A binder for this site must accommodate two kinds of chemistry side by side: a highly charged stretch rich in lysine and arginine, and a patch where aromatic and aliphatic side chains lie among polar ones. The target is a DUF3906 domain-containing protein from Bacillales, and the binder is an antibody Fv. All structures and outcomes here are computed predictions, and real binding may differ.

Target sequence: MQLYRFEAVIEGEVIHIIIAAQDDNEAFRLVDVELEKHYLRMPEIEDLSLYEKRRIQKGGGYVIQGQETML

Starting design: VH: QVQLVQSGAEVKKPGASVKVSCKASGYTFTDHGINWVRQATGQGLEWMGWMDPDDGDTGYAQKFQGRVTMTRNTSISTAYMELSSLRSEDTAVYYCARGMGPANYIFDYALDVWGQGTTVTVSS VL: QSVLTQPPSVSAAPGQKVTISCSGSSSNIGLYPVYWYQQLPGTAPKLLIYSNNKRPSGIPDRFSGSKSGTSATLGITGLQTGDEADYYCGTGDLRLNGDLVFGGGTKLTVL

The two are predicted to dock like this:
Amino acid sequence: MQLYRFEAVIEGEVIHIIIAAQDDNEAFRLVDVELEKHYLRMPEIEDLSLYEKRRIQKGGGYVIQGQETML
Amino acid sequence: QVQLVQSGAEVKKPGASVKVSCKASGYTFTDHGINWVRQATGQGLEWMGWMDPDDGDTGYAQKFQGRVTMTRNTSISTAYMELSSLRSEDTAVYYCARGMGPANYIFDYALDVWGQGTTVTVSS
Amino acid sequence: QSVLTQPPSVSAAPGQKVTISCSGSSSNIGLYPVYWYQQLPGTAPKLLIYSNNKRPSGIPDRFSGSKSGTSATLGITGLQTGDEADYYCGTGDLRLNGDLVFGGGTKLTVL
């Protein structure tokens, strides 16, 4: 079981997607599943890349830094 | 001061095995993954596999599955790659290389430190 | 044939700019970060670029990387004779369970 961190470009914004899966194929498939659960309507994915993959048997995680916004 | 120093050149006959060592210094050996990459004379680079020095977990390229074994001895900060059933096509320079990120990152291909290479010649 | 396609050679004069292309597919460059490695004659490879466009410490900013779709590019400005080397792109490939694959290499000659 591995912990995956993807970056997707959706509507011009970078979205981080965290997936737990057995292999890369399952992980890429689960990206679509989780996006469908998250959005009311499936978005157009402009780009999708796997950036980090680590074993979770020893515990682990990713620090996700939020986007800087002018609010 | 971070460096990887490999064992010396080897000459082998077809069917034999070779074991190349890679000694790390200047950093905590178990904090970074070790990759093995080979290069035949005048040819490009070929990734062989990856090993986590902390627990010894490995991932091997499909081409080498069943012939390669990657191990380590943490007490002397040394990684090993053993290739069995050698053929003339295995004649190459063999490199160890350290991943930039934490050792539990599988496929950390930011290989920021490389050993000097070990020439293995397989001749009949 | 390499999974990633690079031109076999490129050349340019000192002080000029050169680009080196790396063509892949939707199973590799389209899904995984791209890395670039420099190999000077008779030496081990050296990391130039990781995560598509990032430079490790000690790599001057005249080396740059980019990725678009299924292709990646290494840019080198202010060419020096010491830049004569072989340059390799690398990335993961989903068809090989995320294994690292390399381009065939590009020989840069500085004339």

H: and L: mark the antibody's heavy and light chains, each numbered sequentially, and target residues have no prefix. Each step makes its swaps on the best design so far and is compared with it.

## Step 1: L:Y32H/L:N97R

In CDR-L1, L:Y32 hydrogen-bonds to D24 and rests against F28 and L50, while L:N97 in CDR-L3 only grazes D24, N25 and K53. The variant is predicted to bind far worse and is dropped. It has no reliable modelled placement on the target. Losing the tyrosine's contacts is a plausible cause, as is placing arginine near K53.

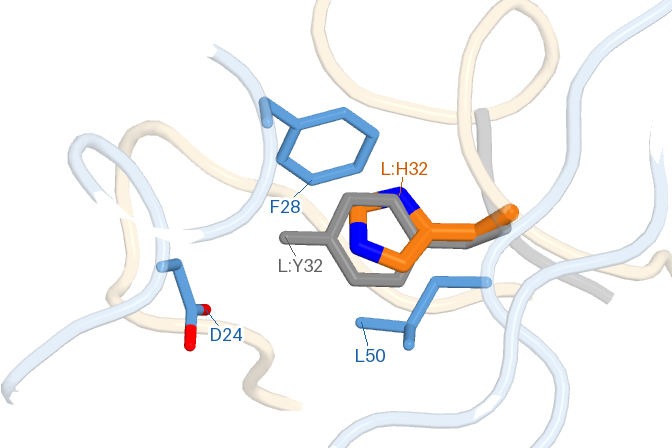
L:Y32H beside D24, F28 and L50, with the old side chain gray, the new one orange and target residues blue. Each close-up shows one of several predicted models, with close polar atoms joined by dashes; some don't hold up in repeat predictions, and the text doesn't count them.

## Step 2: H:N104D/H:F107G

In CDR-H3, H:N104 lies against R54, hydrogen-bonds to it and pairs with the backbone of R55, while H:F107 leans on K53. This design is predicted to bind far better, and both swaps are carried forward. H:D104 keeps the backbone bond and forms a salt bridge with R54. H:G107 makes no stable contact, and H:Y105 loses its hydrogen bond to E52. The new charge pair may explain the gain, although glycine could also help the loop settle.

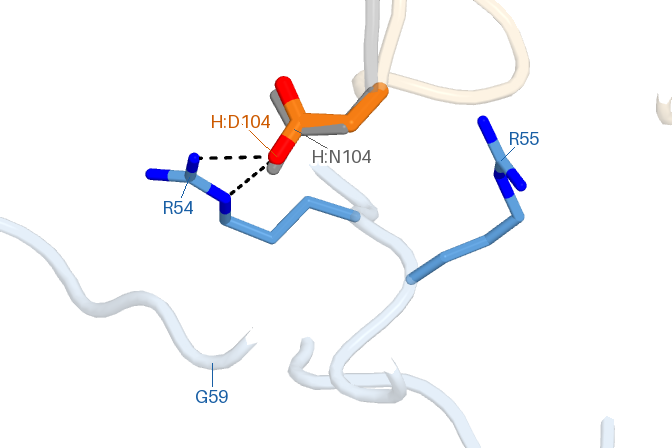
H:N104D with R54, R55 and G59.

## Step 3: H:Y105V/L:Y32D

H:Y105 in CDR-H3 sits against E52, R54 and Y62, and L:Y32 spans D24, F28 and L50. Predicted binding is far worse, so both tyrosines stay. The modelled complex is too uncertain to show contacts, but the shorter side chains probably cannot cover the same surface, and aspartate may repel D24.

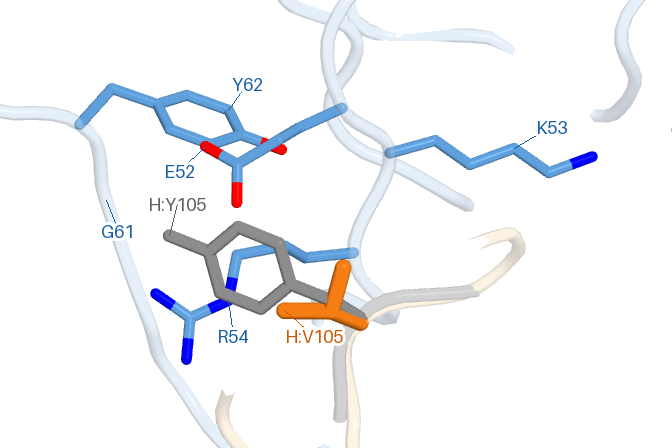
H:Y105V with E52, R54 and Y62.

## Step 4: H:D55L/L:L94F

H:D55 in CDR-H2 forms a salt bridge with R55 and touches K58. L:L94 in CDR-L3 meets the helical residues D24, N25 and F28. The pair is predicted to bind worse and is set aside. L:F94 keeps the same partners, whereas H:L55 only brushes R55, Q57 and K58, which suggests that the lost charge is costly.

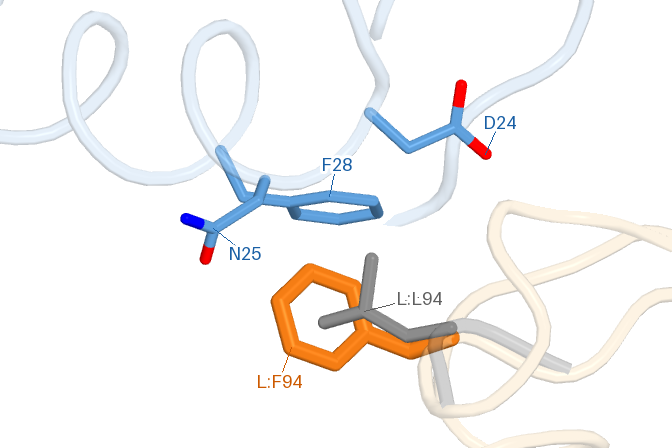
L:L94F with D24, N25 and F28.

## Step 5: H:I106L/L:G98H

H:I106 in CDR-H3 bonds backbone to backbone with K53 and lies along K53 and R55. L:G98 in CDR-L3 scarcely reaches D24. The result is predicted to bind worse, and neither swap is kept. H:L106 preserves those contacts and L:H98 gains packing and a hydrogen bond with D24, but L:P33 loses contact with L50. The histidine's bulk may shift the light chain, or leucine may fit less well.

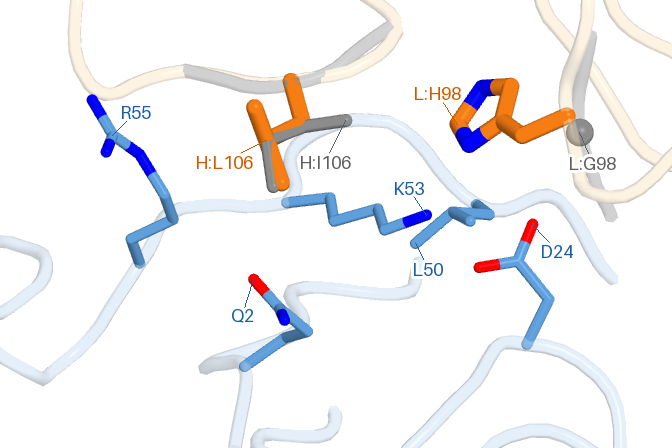
H:I106L/L:G98H with D24, L50, K53 and R55.

## Step 6: H:Y105E/L:P33V

H:Y105 contacts E52, R54 and Y62, and L:P33 in CDR-L1 covers the strand residues L50 and Y51. The variant is predicted to bind about as well, leaving the best design so far unchanged. H:E105 still meets R54 and E52, despite sharing the latter's charge. L:V33 retains only Y51, which L:S51 now also touches. Nearby basic residues may offset the repulsion.

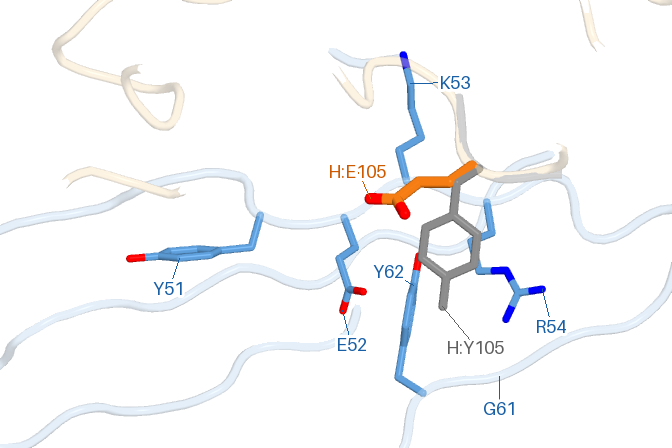
H:Y105E with E52, R54 and Y62.

## Step 7: H:W50D/H:Y105E

H:W50 in CDR-H2 rests on R55, and H:Y105 again starts against E52, R54 and Y62. This combination is predicted to bind worse and is discarded. H:D50 has no lasting contact, and H:D55 loses its salt bridge with R55. H:E105 hydrogen-bonds to the K53 backbone but sits against E52. Since H:Y105E appears tolerated in step 6, extra charge in the already acidic CDR-H2 is a reasonable suspect.

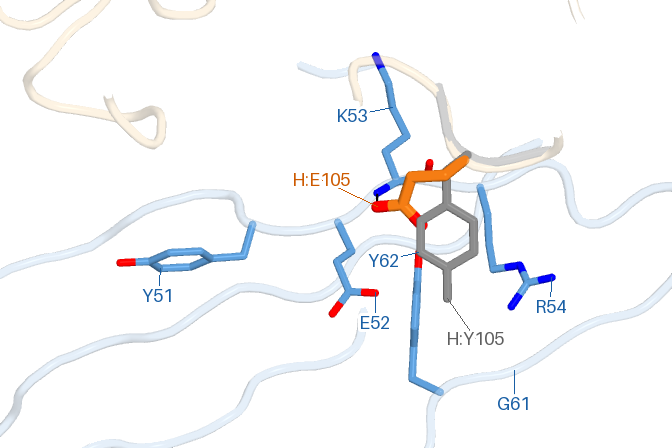
H:Y105E with E52, K53 and R54.

## Step 8: H:A103W/L:L31W

H:A103 in CDR-H3 lightly touches R55. L:L31 in CDR-L1 packs against F28 and pairs with the L50 backbone. With two tryptophans, the design is predicted to bind far worse and is not retained. L:W31 keeps the leucine's contacts, and H:W103 lies on R55 and K58. However, the H:D104 salt bridge breaks, and H:Y105 trades E52 and Y62 for K53. Added bulk probably displaces CDR-H3.

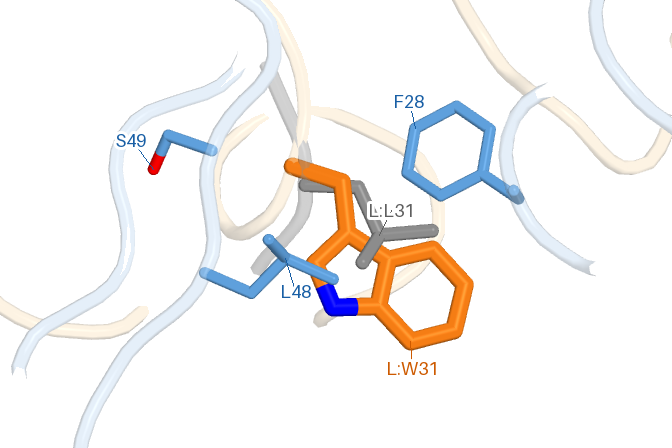
L:L31W with F28, L48 and S49.

## Step 9: H:W50Q/H:G101Q

H:W50 leans on R55, while H:G101 in CDR-H3 has no consistent target partner. The new design is predicted to bind better and becomes the best design so far. H:Q101 hydrogen-bonds to E52, H:Q50 makes no stable contact, and H:D52 stops packing against R55 while keeping its salt bridges. Giving E52 a neutral hydrogen-bond donor plausibly helps, though neither swap is tested alone.

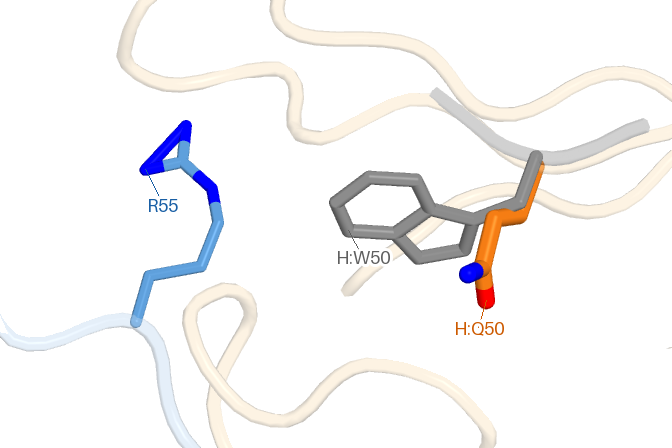
H:W50Q with R55.

## Step 10: L:P33Y/L:L94Y

L:P33 sits on L50 and Y51, and L:L94 on D24, N25 and F28. Binding is predicted to be far worse, and the swaps are dropped. L:Y94 adds a hydrogen bond to N25, but L:Y33 holds only Y51. L:Y32 also leaves F28 and L50, and L:N52 in CDR-L2 loses its hydrogen bond to Y51. The larger rings appear to push their neighbors out of place.

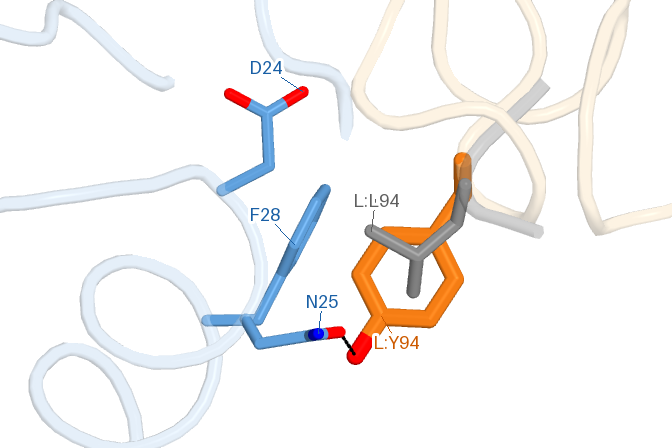
L:L94Y with D24, N25 and F28.

## Step 11: L:L94I/L:G98P

Within CDR-L3, L:L94 contacts D24, N25 and F28, and L:G98 skims D24. This variant is predicted to bind worse and goes no further. L:I94 keeps the same partners and L:P98 grazes K53, but L:Y32 loses F28. Altered branching or a stiffer loop may disturb the packing around that ring.

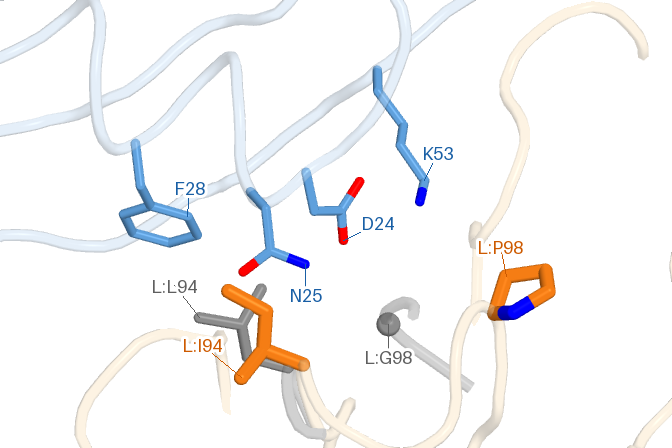
L:L94I/L:G98P with D24, N25, F28 and K53.

## Step 12: L:L31W/L:N97E

L:L31 meets F28 and the L50 backbone, while L:N97 lies at the edge of D24, N25 and K53. The prediction is for worse binding, so neither swap stays. L:W31 preserves the leucine's contacts, and L:E97 makes only glancing contact with D24 and K53. The contacts do not explain the decline.

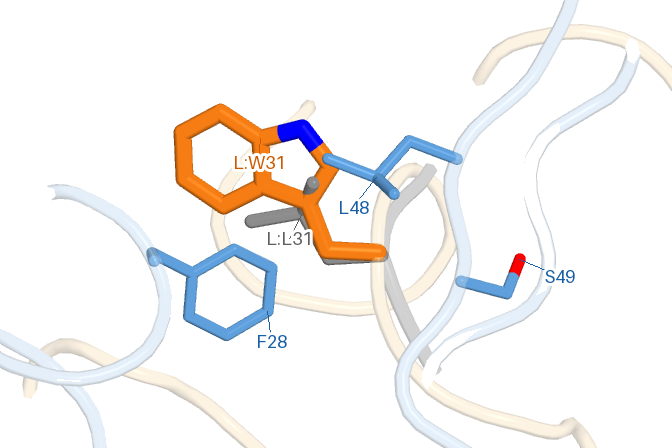
L:L31W with F28, L48 and S49.

## Step 13: L:P33F/L:G98R

L:P33 rests against L50 and Y51, and L:G98 just reaches D24. The design is predicted to bind far worse and is rejected. No dependable complex emerges, so crowding by two much larger side chains is only a possible explanation.

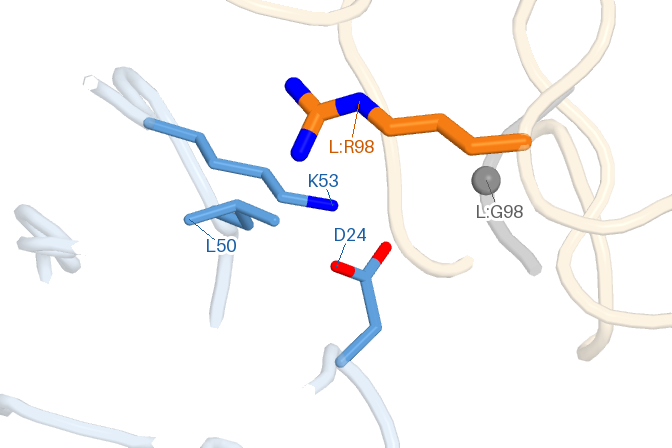
L:G98R with D24, L50 and K53.

## Step 14: H:D52N/L:G98A

H:D52 in CDR-H2 forms salt bridges with R55 and K58, while L:G98 has marginal contact with D24. The variant is predicted to bind far worse and is not kept. H:N52 merely brushes R55, H:D57 stops packing against R55, and L:A98 grazes D24 and K53. A new H:Y105 hydrogen bond to R54 and contact between L:S51 and Y51 do not compensate. Lost charge pairing is the likely cause, though alanine may contribute.

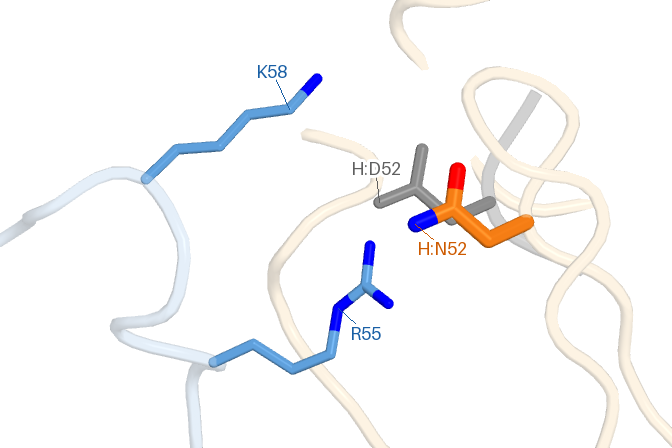
H:D52N with R55 and K58.

## Step 15: H:D52Q/H:D104Q

H:D52 pairs its charge with R55 and K58, and H:D104 with R54 while also bonding to the R55 backbone. The double glutamine variant is predicted to bind worse, so both aspartates remain. H:Q52 lies against R55 and H:Q104 against R54, with the backbone bond intact but the salt bridges gone. H:D54 gains a salt bridge to R55 as H:D57 loses its hold there. Neutral amides seem to be incomplete substitutes for the acids.

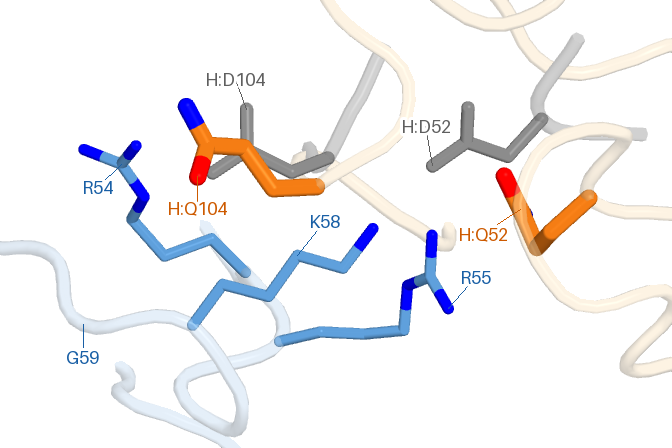
H:D52Q/H:D104Q with R54, R55 and K58.

## The resulting design

The best design overall carries H:W50Q/H:G101Q/H:N104D/H:F107G, from steps 2 and 9. It is predicted to bind far better than the start, and its interface is modelled with confidence.

Final design: VH: QVQLVQSGAEVKKPGASVKVSCKASGYTFTDHGINWVRQATGQGLEWMGQMDPDDGDTGYAQKFQGRVTMTRNTSISTAYMELSSLRSEDTAVYYCARGMQPADYIGDYALDVWGQGTTVTVSS VL: QSVLTQPPSVSAAPGQKVTISCSGSSSNIGLYPVYWYQQLPGTAPKLLIYSNNKRPSGIPDRFSGSKSGTSATLGITGLQTGDEADYYCGTGDLRLNGDLVFGGGTKLTVL

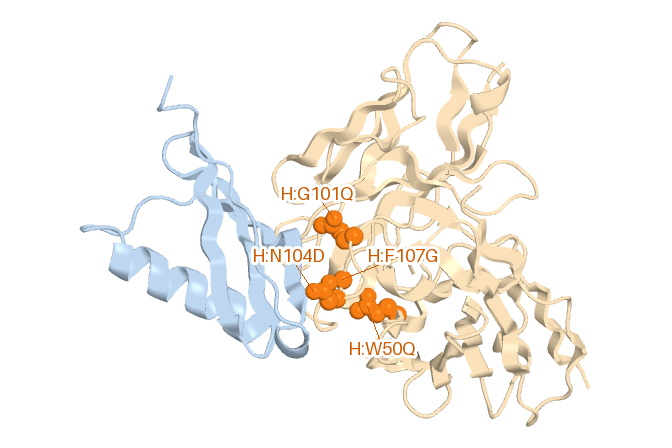
The whole final complex, with the target pale blue, the binder pale orange and side chains that differ from the start as orange spheres.

## What the target wants

The predictions favor aspartates facing the basic stretch: H:D52, H:D54, H:D55 and H:D57 around R55 and K58, and H:D104 at R54. CDR-H3 also holds the target strand through backbone bonds from H:D104 and H:I106, and offers E52 a neutral donor in H:Q101. H:Y105 adds packing but appears replaceable in at least one setting, and the aromatic rings of H:W50 and H:F107 seem dispensable.

On the light chain, the predictions favor the starting fit: leucines L:L31 and L:L94 around F28, the L:Y32 ring spanning D24, F28 and L50, and compact L:P33 on L50 and Y51. L:N52 and framework residue L:K67 add hydrogen bonds to Y51 and S49, respectively.

They disfavor neutralizing the aspartates, replacing L:Y32 or L:G98, and adding large rings at H:A103, L:L31, L:P33 or L:L94. Because every swap is tested with a partner, these preferences for individual positions remain inferences.